The target is a helix-turn-helix transcriptional regulator from Paenibacillus.

Target sequence: MNTEYDEQPVPMTTMDQVIHSFADHYQLTKRESEIMNLMVVYGYSNKELASHCMISEKTVKNHIEKIRNKVGAGSTRKLLSSFIVHQFTAQ

Starting minibinder sequence: DKSETIQIAAINLRVLIHLFEEGDDEEDEKDEKEEDEKDIEEIHKLFRKVARKLWRLSGGDLDAILRALKKVLDKEQYKIIYKYLQKLQKDD

Predicted structure:
């Protein structure tokens, strides 16, 4: 969260709230939430995530696997579709 | 805030399109194509649900939808969604 002046928020600030709700529901860590945000908002691949976060692709895959386990998703496709489904069932 | 809700739906559609275009990058799952077909079918159903919600949220205002989509989609993704939105418009 940018805490300085009233800089213009990046596009997708309401999507950030959706991601926070999802992360709270499934008890994702801050790092896992960041990974979800980058996948959803920017459409980053594992390679792009690794470059952006300055970590290895193996570490990215490990983060995604942990997210998948917490959500109960057997694939990245299922993870992302579950995120969208959650939006239709969340209050 | 209708504009923000439309933007969320547009991002959701982009996510779903990427799932159609990029197969699972895990090479070890080449033999699990039956699961991919189930996932793809579910993704199609979800795509239509999100597109219908976007249409209803916009009040059928195609120009507002297209403006939101141009912010998040490349040209090919835009053409895919535009085709579905035209179909929804005709059904109305």
């Amino acid at each position: 969260m940018n805490t300085e002046y009233d800089e213009q928020p990046v596009p997708m600030t309401t999507m950030d709230q959706v991601i926070h709700s999802f992360a709270d529901h499934y008890q994702l860590t801050k790092r896992e939430s960041e990974i979800m945000n980058l996948m959803v908002v920017y459409g980053y691949s594992n390679k792009e995530l690794a470059s952006h976060c300055m970590i290895s692709e193996k570490t990215v895959k490990n983060h995604i696997e942990k997210i998948r386990n917490k959500v109960g998703a057997g694939s990245t496709r299922k993870l992302l579709s579950s995120f969208i489904v959650h939006q239709f069932t969340a209050q | 805030d209708k504009s923000e809700t439309i933007q969320i739906a547009a991002i959701n559609l982009r996510v779903l399109i990427h799932l159609f275009e990029e197969g699972d990058d895990e090479e070890d799952e080449k033999d699990e194509k039956e699961e991919d077909e189930k996932d793809i079918e579910e993704i199609h159903k979800l795509f239509r649900k999100v597109a219908r919600k976007l249409w209803r949220l916009s009040g059928g205002d195609l120009d507002a939808i297209l403006r939101a989509l141009k912010k998040v989609l490349d040209k090919e993704q835009y053409k895919i969604i535009y085709k579905y939105l035209q179909k929804l418009q005709k059904d109305d």

All structures and effects on binding described here are computational predictions, not measurements.

## Round 1: Glu4

With Glu4→Gly in the binder, the modelled complex seems about as tightly bound as before. Glu4, early in helix 1, rests against the target's Thr14, whereas glycine only grazes neighbouring Thr13. The glutamate contact appears dispensable, and the starting design remains the current lead.

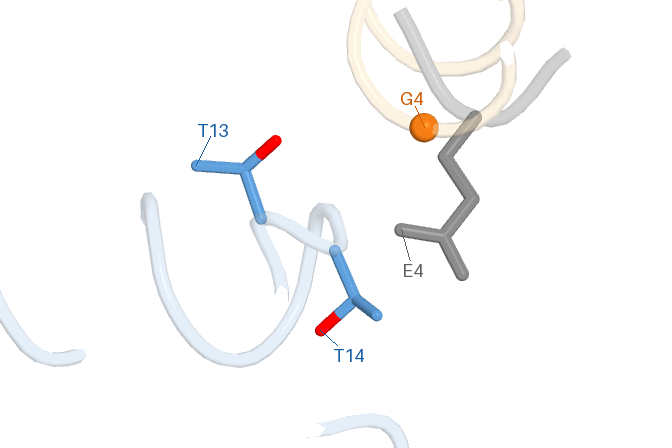
Glu4→Gly beside target Thr13 and Thr14, with the old side chain in gray, the new residue in orange and the target's residues in blue. In every panel, a dashed line is a polar contact in that particular model; the discussion ignores those that don't recur across predictions.

## Round 2: Ile8, Leu19, Asp24, Asp39

Ile8→Pro, Leu19→Lys, Asp24→Asn and Asp39→Gln are tried together, and predicted binding drops sharply. In the current lead, helix 1 sets Ile8 against target Thr14 and Met15 and Leu19 against target Arg77 and Leu80, with Asp24 at the fringe. Asp39, in helix 2, hydrogen-bonds to target Ser75. The variant cannot be placed reliably and is discarded. Proline may disrupt the helix, though no single cause is isolated.

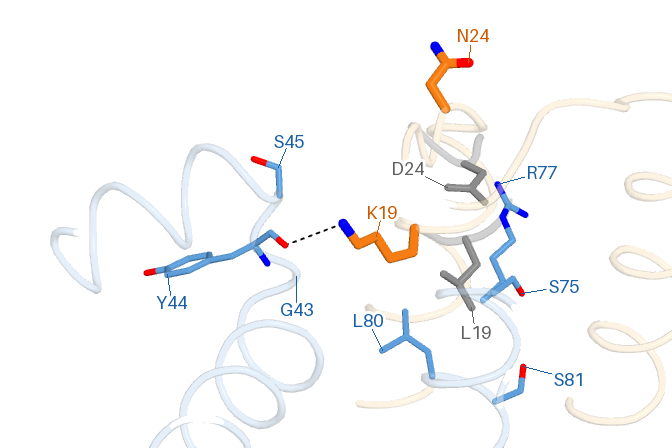
Leu19→Lys and Asp24→Asn, with target residues including Ser75, Arg77 and Leu80.

## Round 3: Arg14, Leu19, Gly23

Arg14→Val, Leu19→Trp and Gly23→Trp are flagged for a possible large loss of predicted affinity. All lie in helix 1. Arg14 hydrogen-bonds to the backbone of target Val40 and Val41, which a valine side chain cannot do, and the two tryptophans could crowd target Arg77. Without a dependable pose, both explanations are conjecture. The current lead stands.

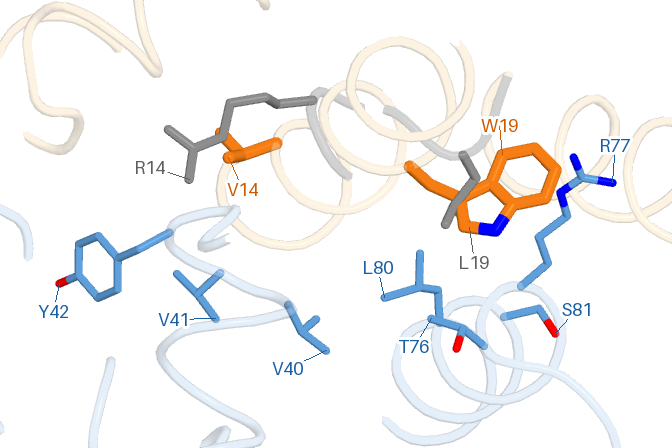
Leu19→Trp and Arg14→Val, with target residues including Val40, Val41, Arg77 and Leu80.

## Round 4: Glu26, Ile43, Val72

The Glu26→Trp, Ile43→Phe and Val72→Trp variant shows much poorer predicted binding. Of the original residues, only Ile43 in helix 2 steadily touches the target, at Arg77; Glu26 lies in a loop and Val72 in helix 3. The added bulk might disturb either the interface or the binder's fold, but the model gives no trustworthy arrangement to decide between them. None of the three is kept.

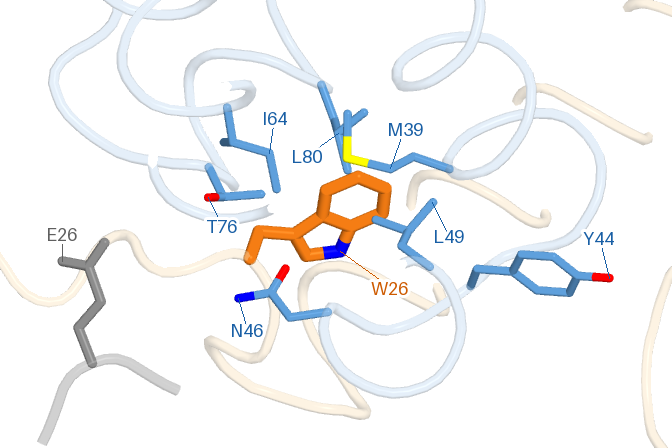
Glu26→Trp laid onto the earlier design's pose, with target residues including Met39, Tyr44 and Leu80.

## Round 5: Arg14

With Arg14→Leu alone, the modelled complex seems far more loosely bound and has no well-defined geometry. Leucine offers a hydrocarbon surface but no side-chain donors for the backbone of target Val40 and Val41. Because nothing else changes, the result suggests that arginine's hydrogen bonds anchor the binder. Arg14 stays.

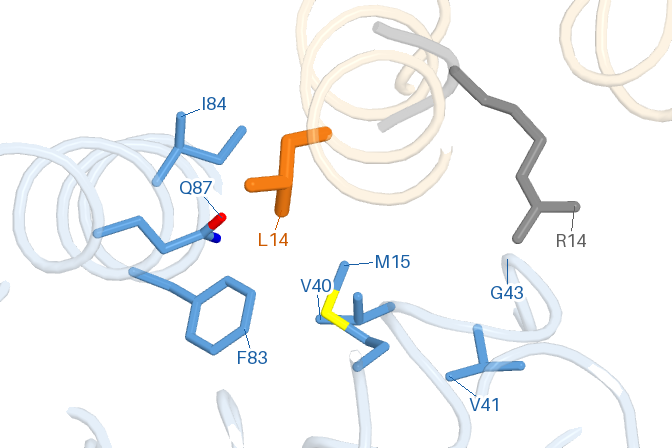
Arg14→Leu laid onto the earlier design's pose, with target residues including Met15, Val40 and Val41.

## Round 6: Glu4

When Glu4→Gln is tried, binding holds roughly steady, per the model. The neutral amide lies against target Pro11 instead of Thr14. As with glycine, removing the charge seems to matter little, and the current lead is unchanged.

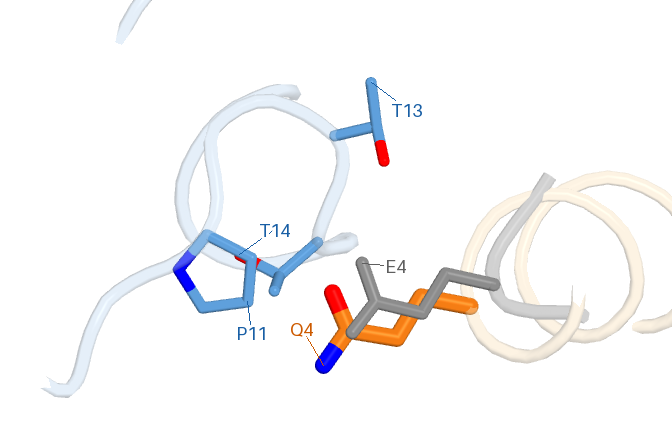
Glu4→Gln with target Pro11, Thr13 and Thr14.

## Round 7: Asp24, Lys49, Val50, Lys53

For Asp24→Glu, Lys49→Trp, Val50→Ile and Lys53→Val, the model flags a possible steep fall in affinity. Asp24 is peripheral, but the other three residues, all in helix 2, meet target Phe88. Lysine's flexible methylene chain can lie along an aromatic ring, and bulkier or branched replacements may spoil that fit. No reliable pose is available to check this, and the set is dropped.

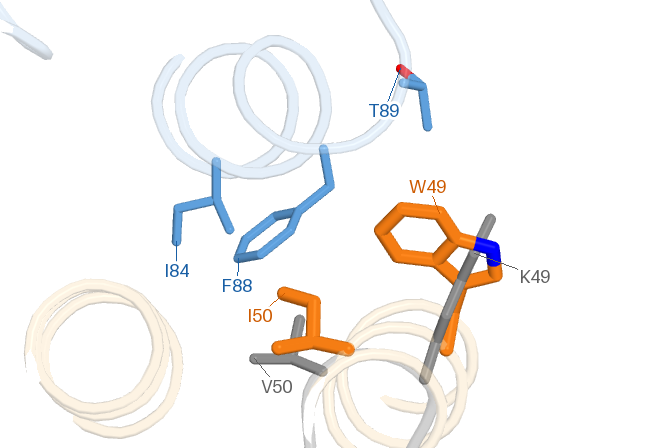
Val50→Ile and Lys49→Trp with target Ile84, Phe88 and Thr89.

## Round 8: Thr5, Ile8, Val15, Gly23

The Thr5→Leu, Ile8→Val, Val15→Ile and Gly23→Phe variant shows better predicted binding. Along helix 1, Leu5 now brushes target Thr14, and Val8 preserves the contacts with target Thr14 and Met15. Ile15 brings an extra carbon to the same hydrophobic patch of target Val40, Leu80 and Ile84. Phe23 leans on target Arg77, which glycine scarcely reaches.

Elsewhere, binder Glu4 gains a hydrogen bond to target Thr14, while binder Ile11 loses touch with target Val40. Fuller packing is a plausible reason for the gain, but credit belongs to the group. All four substitutions enter the current lead.

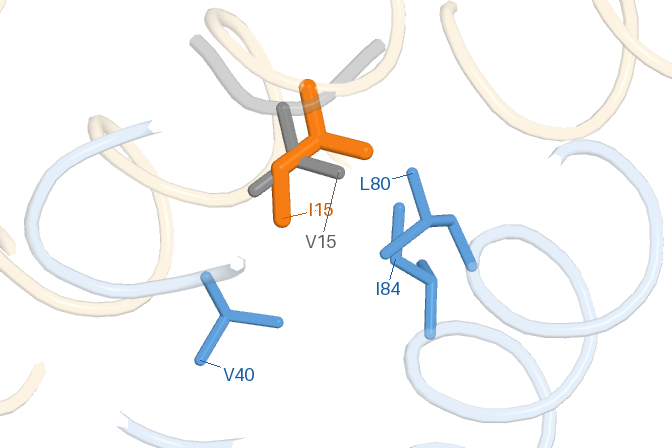
Val15→Ile with target Val40, Leu80 and Ile84.

## Round 9: Arg14

With Arg14→Val, the predicted complex seems much more loosely bound, and its geometry becomes uncertain. In the current lead, Arg14 touches target Tyr42 as well as bonding to the backbone of Val40 and Val41. Valine, like leucine, lacks both the reach and the donors, which probably explains why both fare badly. Arginine is retained.

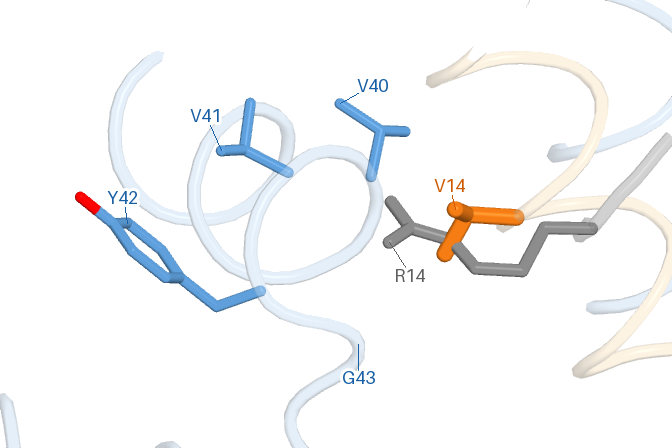
Arg14→Val with target Val40, Val41, Tyr42 and Gly43.

## Round 10: Glu4, Arg14, Leu19, Val50

This round tries Glu4→Tyr, Arg14→Trp, Leu19→Val and Val50→Ala; computed binding falls steeply. No credible pose emerges. Tryptophan is unlikely to reproduce arginine's hydrogen bonds, but other contacts are also at risk: Glu4 with target Thr14, Leu19 with target Arg77 and Leu80, and Val50 with target Phe88. The variant is set aside.

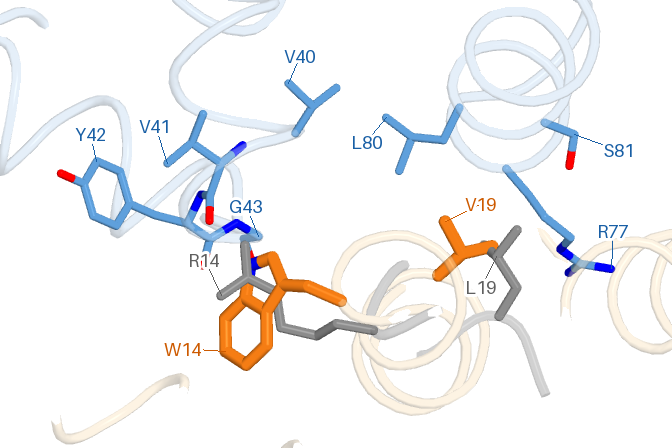
Arg14→Trp and Leu19→Val, with target residues including Val40, Val41, Arg77 and Leu80.

## Round 11: Ile15, Asp39, Ile43, Leu46

Ile15→Met, Asp39→Asn, Ile43→Thr and Leu46→Met raise a flag for a possible large drop in predicted affinity. Ile15 and Leu46 converge on target Ile84 from separate helices, with Leu46 also meeting target Ser81 and Val85. Ile43 and, marginally, Asp39 touch target Arg77. Flexible methionines may fit less snugly than branched side chains, although the variant's placement is too uncertain to tell. The current lead stays.

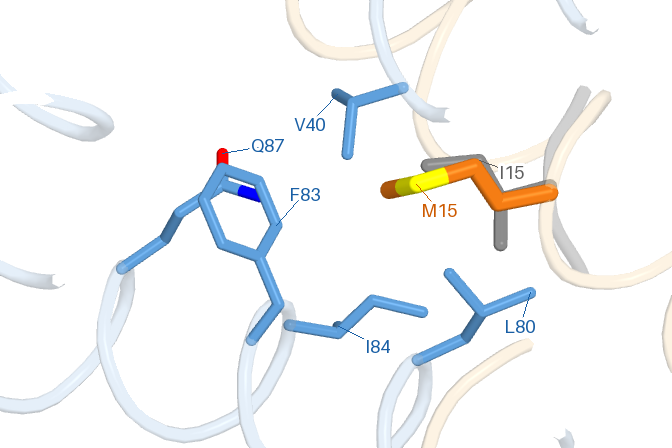
Ile15→Met, with target residues including Val40, Leu80 and Ile84.

## Round 12: Glu4, Arg14, Leu46

The Glu4→Met, Arg14→Leu and Leu46→Met variant shows far poorer binding in the model, with no settled pose. It removes the side chains that hydrogen-bond to target Thr14, Val40 and Val41, and alters one facing target Ile84. Arg14→Leu is damaging by itself in round 5, so the result says little about either methionine. Nothing is carried forward.

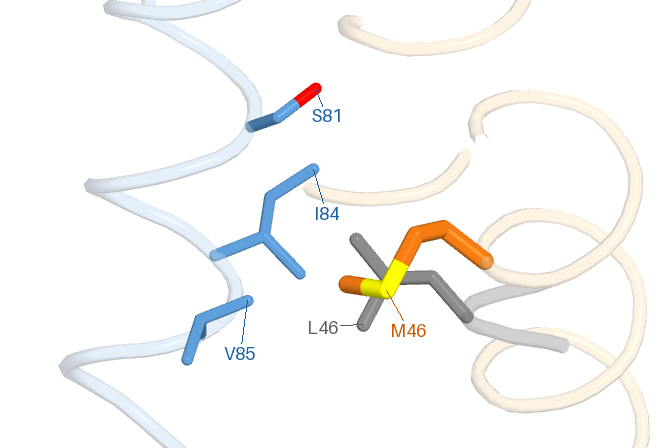
Leu46→Met with target Ser81, Ile84 and Val85.

## Round 13: Leu62

With Leu62→Pro, the modelled complex seems more tightly bound. Neither residue at this helix 3 position makes lasting contact with the target, although binder Glu42 gains a salt bridge to target Lys78. A shift in helix packing is conceivable, but direct contacts do not explain the result. Pro62 joins the current lead.

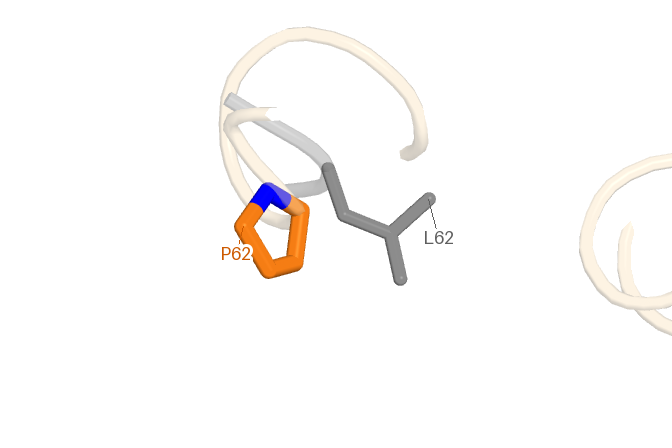
Leu62→Pro, with no target residue near enough to be drawn.

## Round 14: Asp1, Asp39

Asp1→Ser and Asp39→Glu are tried as a pair, and binding rises, per the model. Ser1, at the binder's tip, just reaches target Thr14. Glu39 keeps the salt bridge to target Arg77 that Asp39 makes in the current lead, perhaps more comfortably with its extra methylene.

Binder Leu5 also settles against target Thr14, while Glu4 loses its bond to that residue's backbone and binder Ile43 parts from target Arg77. The two substitutions' effects cannot be separated, and both are kept.

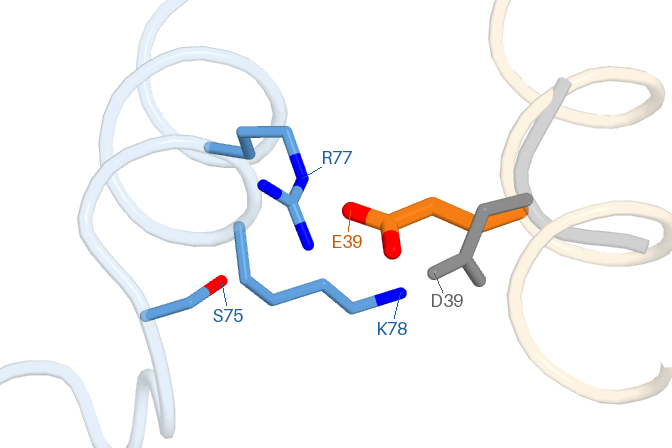
Asp39→Glu with target Ser75, Arg77 and Lys78.

## Round 15: Leu46, Val50

The model flags Leu46→Arg with Val50→Leu for a possible major loss of affinity. In the current lead, Leu46 covers target Ser81, Ile84, Val85 and Phe88, and Val50 adjoins the same Phe88. Burying a charge against this mostly nonpolar surface is probably costly, though the larger residue at position 50 may contribute. The variant has no convincing pose and is not adopted.

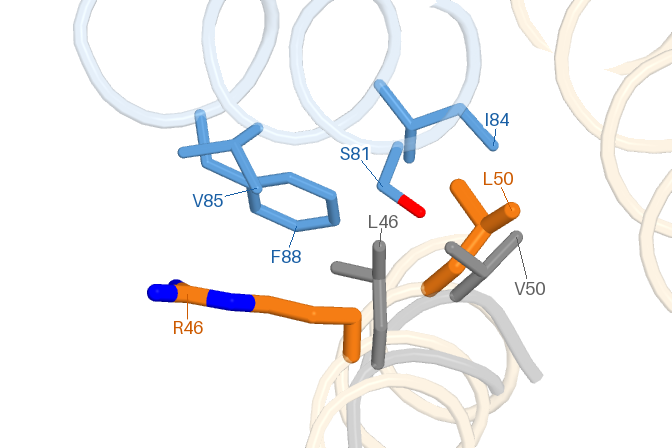
Leu46→Arg and Val50→Leu laid onto the earlier design's pose, with target Ser81, Ile84, Val85 and Phe88.

## Round 16: Glu4, Asp25, Glu42

The Glu4→Gly, Asp25→Lys and Glu42→Phe variant shows stronger computed binding. Gly4 gives up a hydrogen bond to target Thr14, and position 25 has no steady target contact before or after. In helix 2, position 42 trades a salt bridge with target Lys78 for nonpolar contact with target Val85.

Binder Glu39 takes over the pairing with Lys78, and binder Val8 reaches target Val18. The design may therefore gain hydrophobic contact without leaving a charge unpaired, though this round isolates no single substitution. All three pass into the current lead.

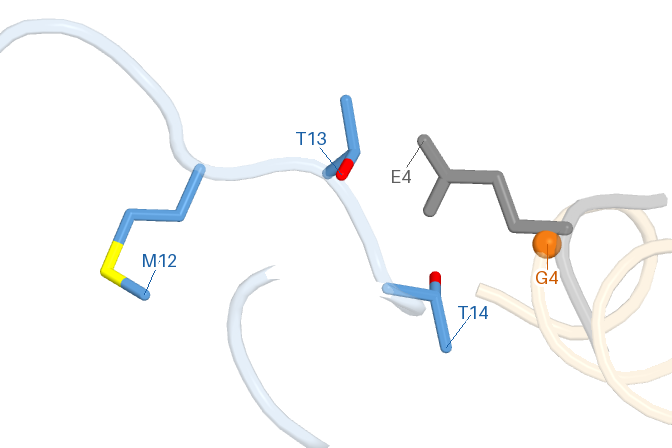
Glu4→Gly with target Met12, Thr13 and Thr14.

## Round 17: Leu19

With Leu19→Asn, the predicted complex seems about as tightly bound. Asparagine preserves leucine's contact with target Arg77 and adds hydrogen bonds to that residue's backbone and to target Ser81. Binder Glu39, however, now touches target Lys78 without a salt bridge. That loss, or the cost of stripping water from an amide, may offset the new bonds. Leu19 stays.

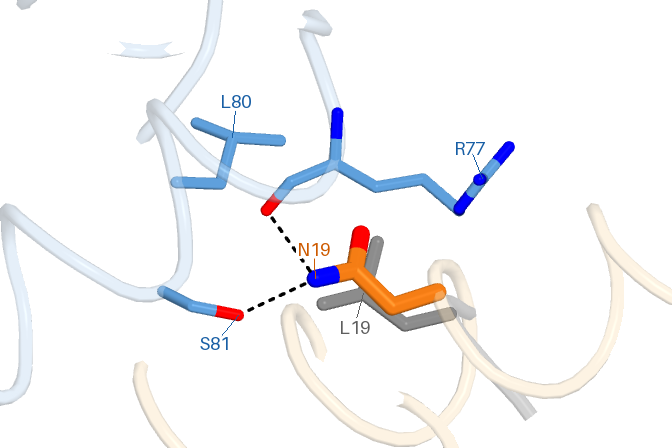
Leu19→Asn with target Arg77, Leu80 and Ser81.

## The resulting design

The best design overall comes from round 16 and accumulates the substitutions of rounds 8, 13, 14 and 16. Its interface is modelled with confidence, and it is predicted to bind far better than the starting design.

Final sequence: SKSGLIQVAAINLRILIHLFEEFDKEEDEKDEKEEDEKEIEFIHKLFRKVARKLWRLSGGDPDAILRALKKVLDKEQYKIIYKYLQKLQKDD

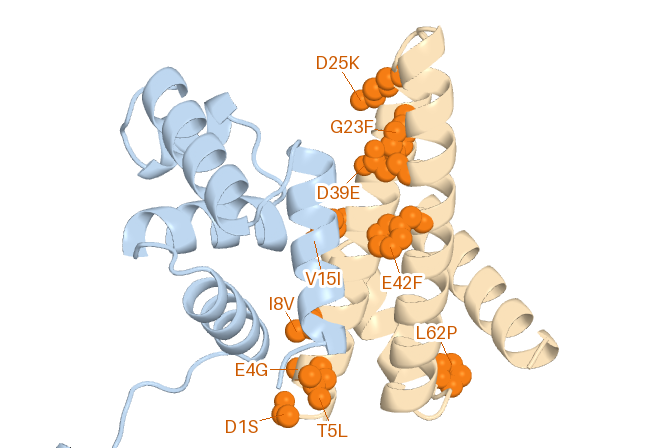
The final complex, with the target in pale blue, the binder in pale orange and the side chains that differ from the start as orange spheres.

## What this target wants from a binder

The predictions most clearly favor arginine at binder position 14, donating hydrogen bonds to the backbone of target Val40 and Val41. Nearby, they favor branched hydrophobic residues: Val8 and Ile11 against target Met15, and Ile15, Leu16 and Leu46 around target Ile84, with binder Asn12 bonding to target Gln87. Helix 2 extends the cover through Phe42 on target Val85, and Lys49, Val50 and Lys53 around target Phe88.

The target's basic Arg77 and Lys78 appear to suit acidic partners backed by side-chain packing. Binder Glu39 pairs with both and Glu26 with Arg77, while binder Leu19, Glu22 and Phe23 lie against that arginine. Most of these preferences rest on modelled contacts or grouped substitutions. Single substitutions indicate that binder position 4 tolerates glycine or glutamine, and position 19 asparagine.

The predictions argue most directly against a hydrophobic replacement for Arg14. Less certainly, they disfavor proline at binder position 8, a charge at position 46, and wholesale reshaping of the side chains around target Phe88.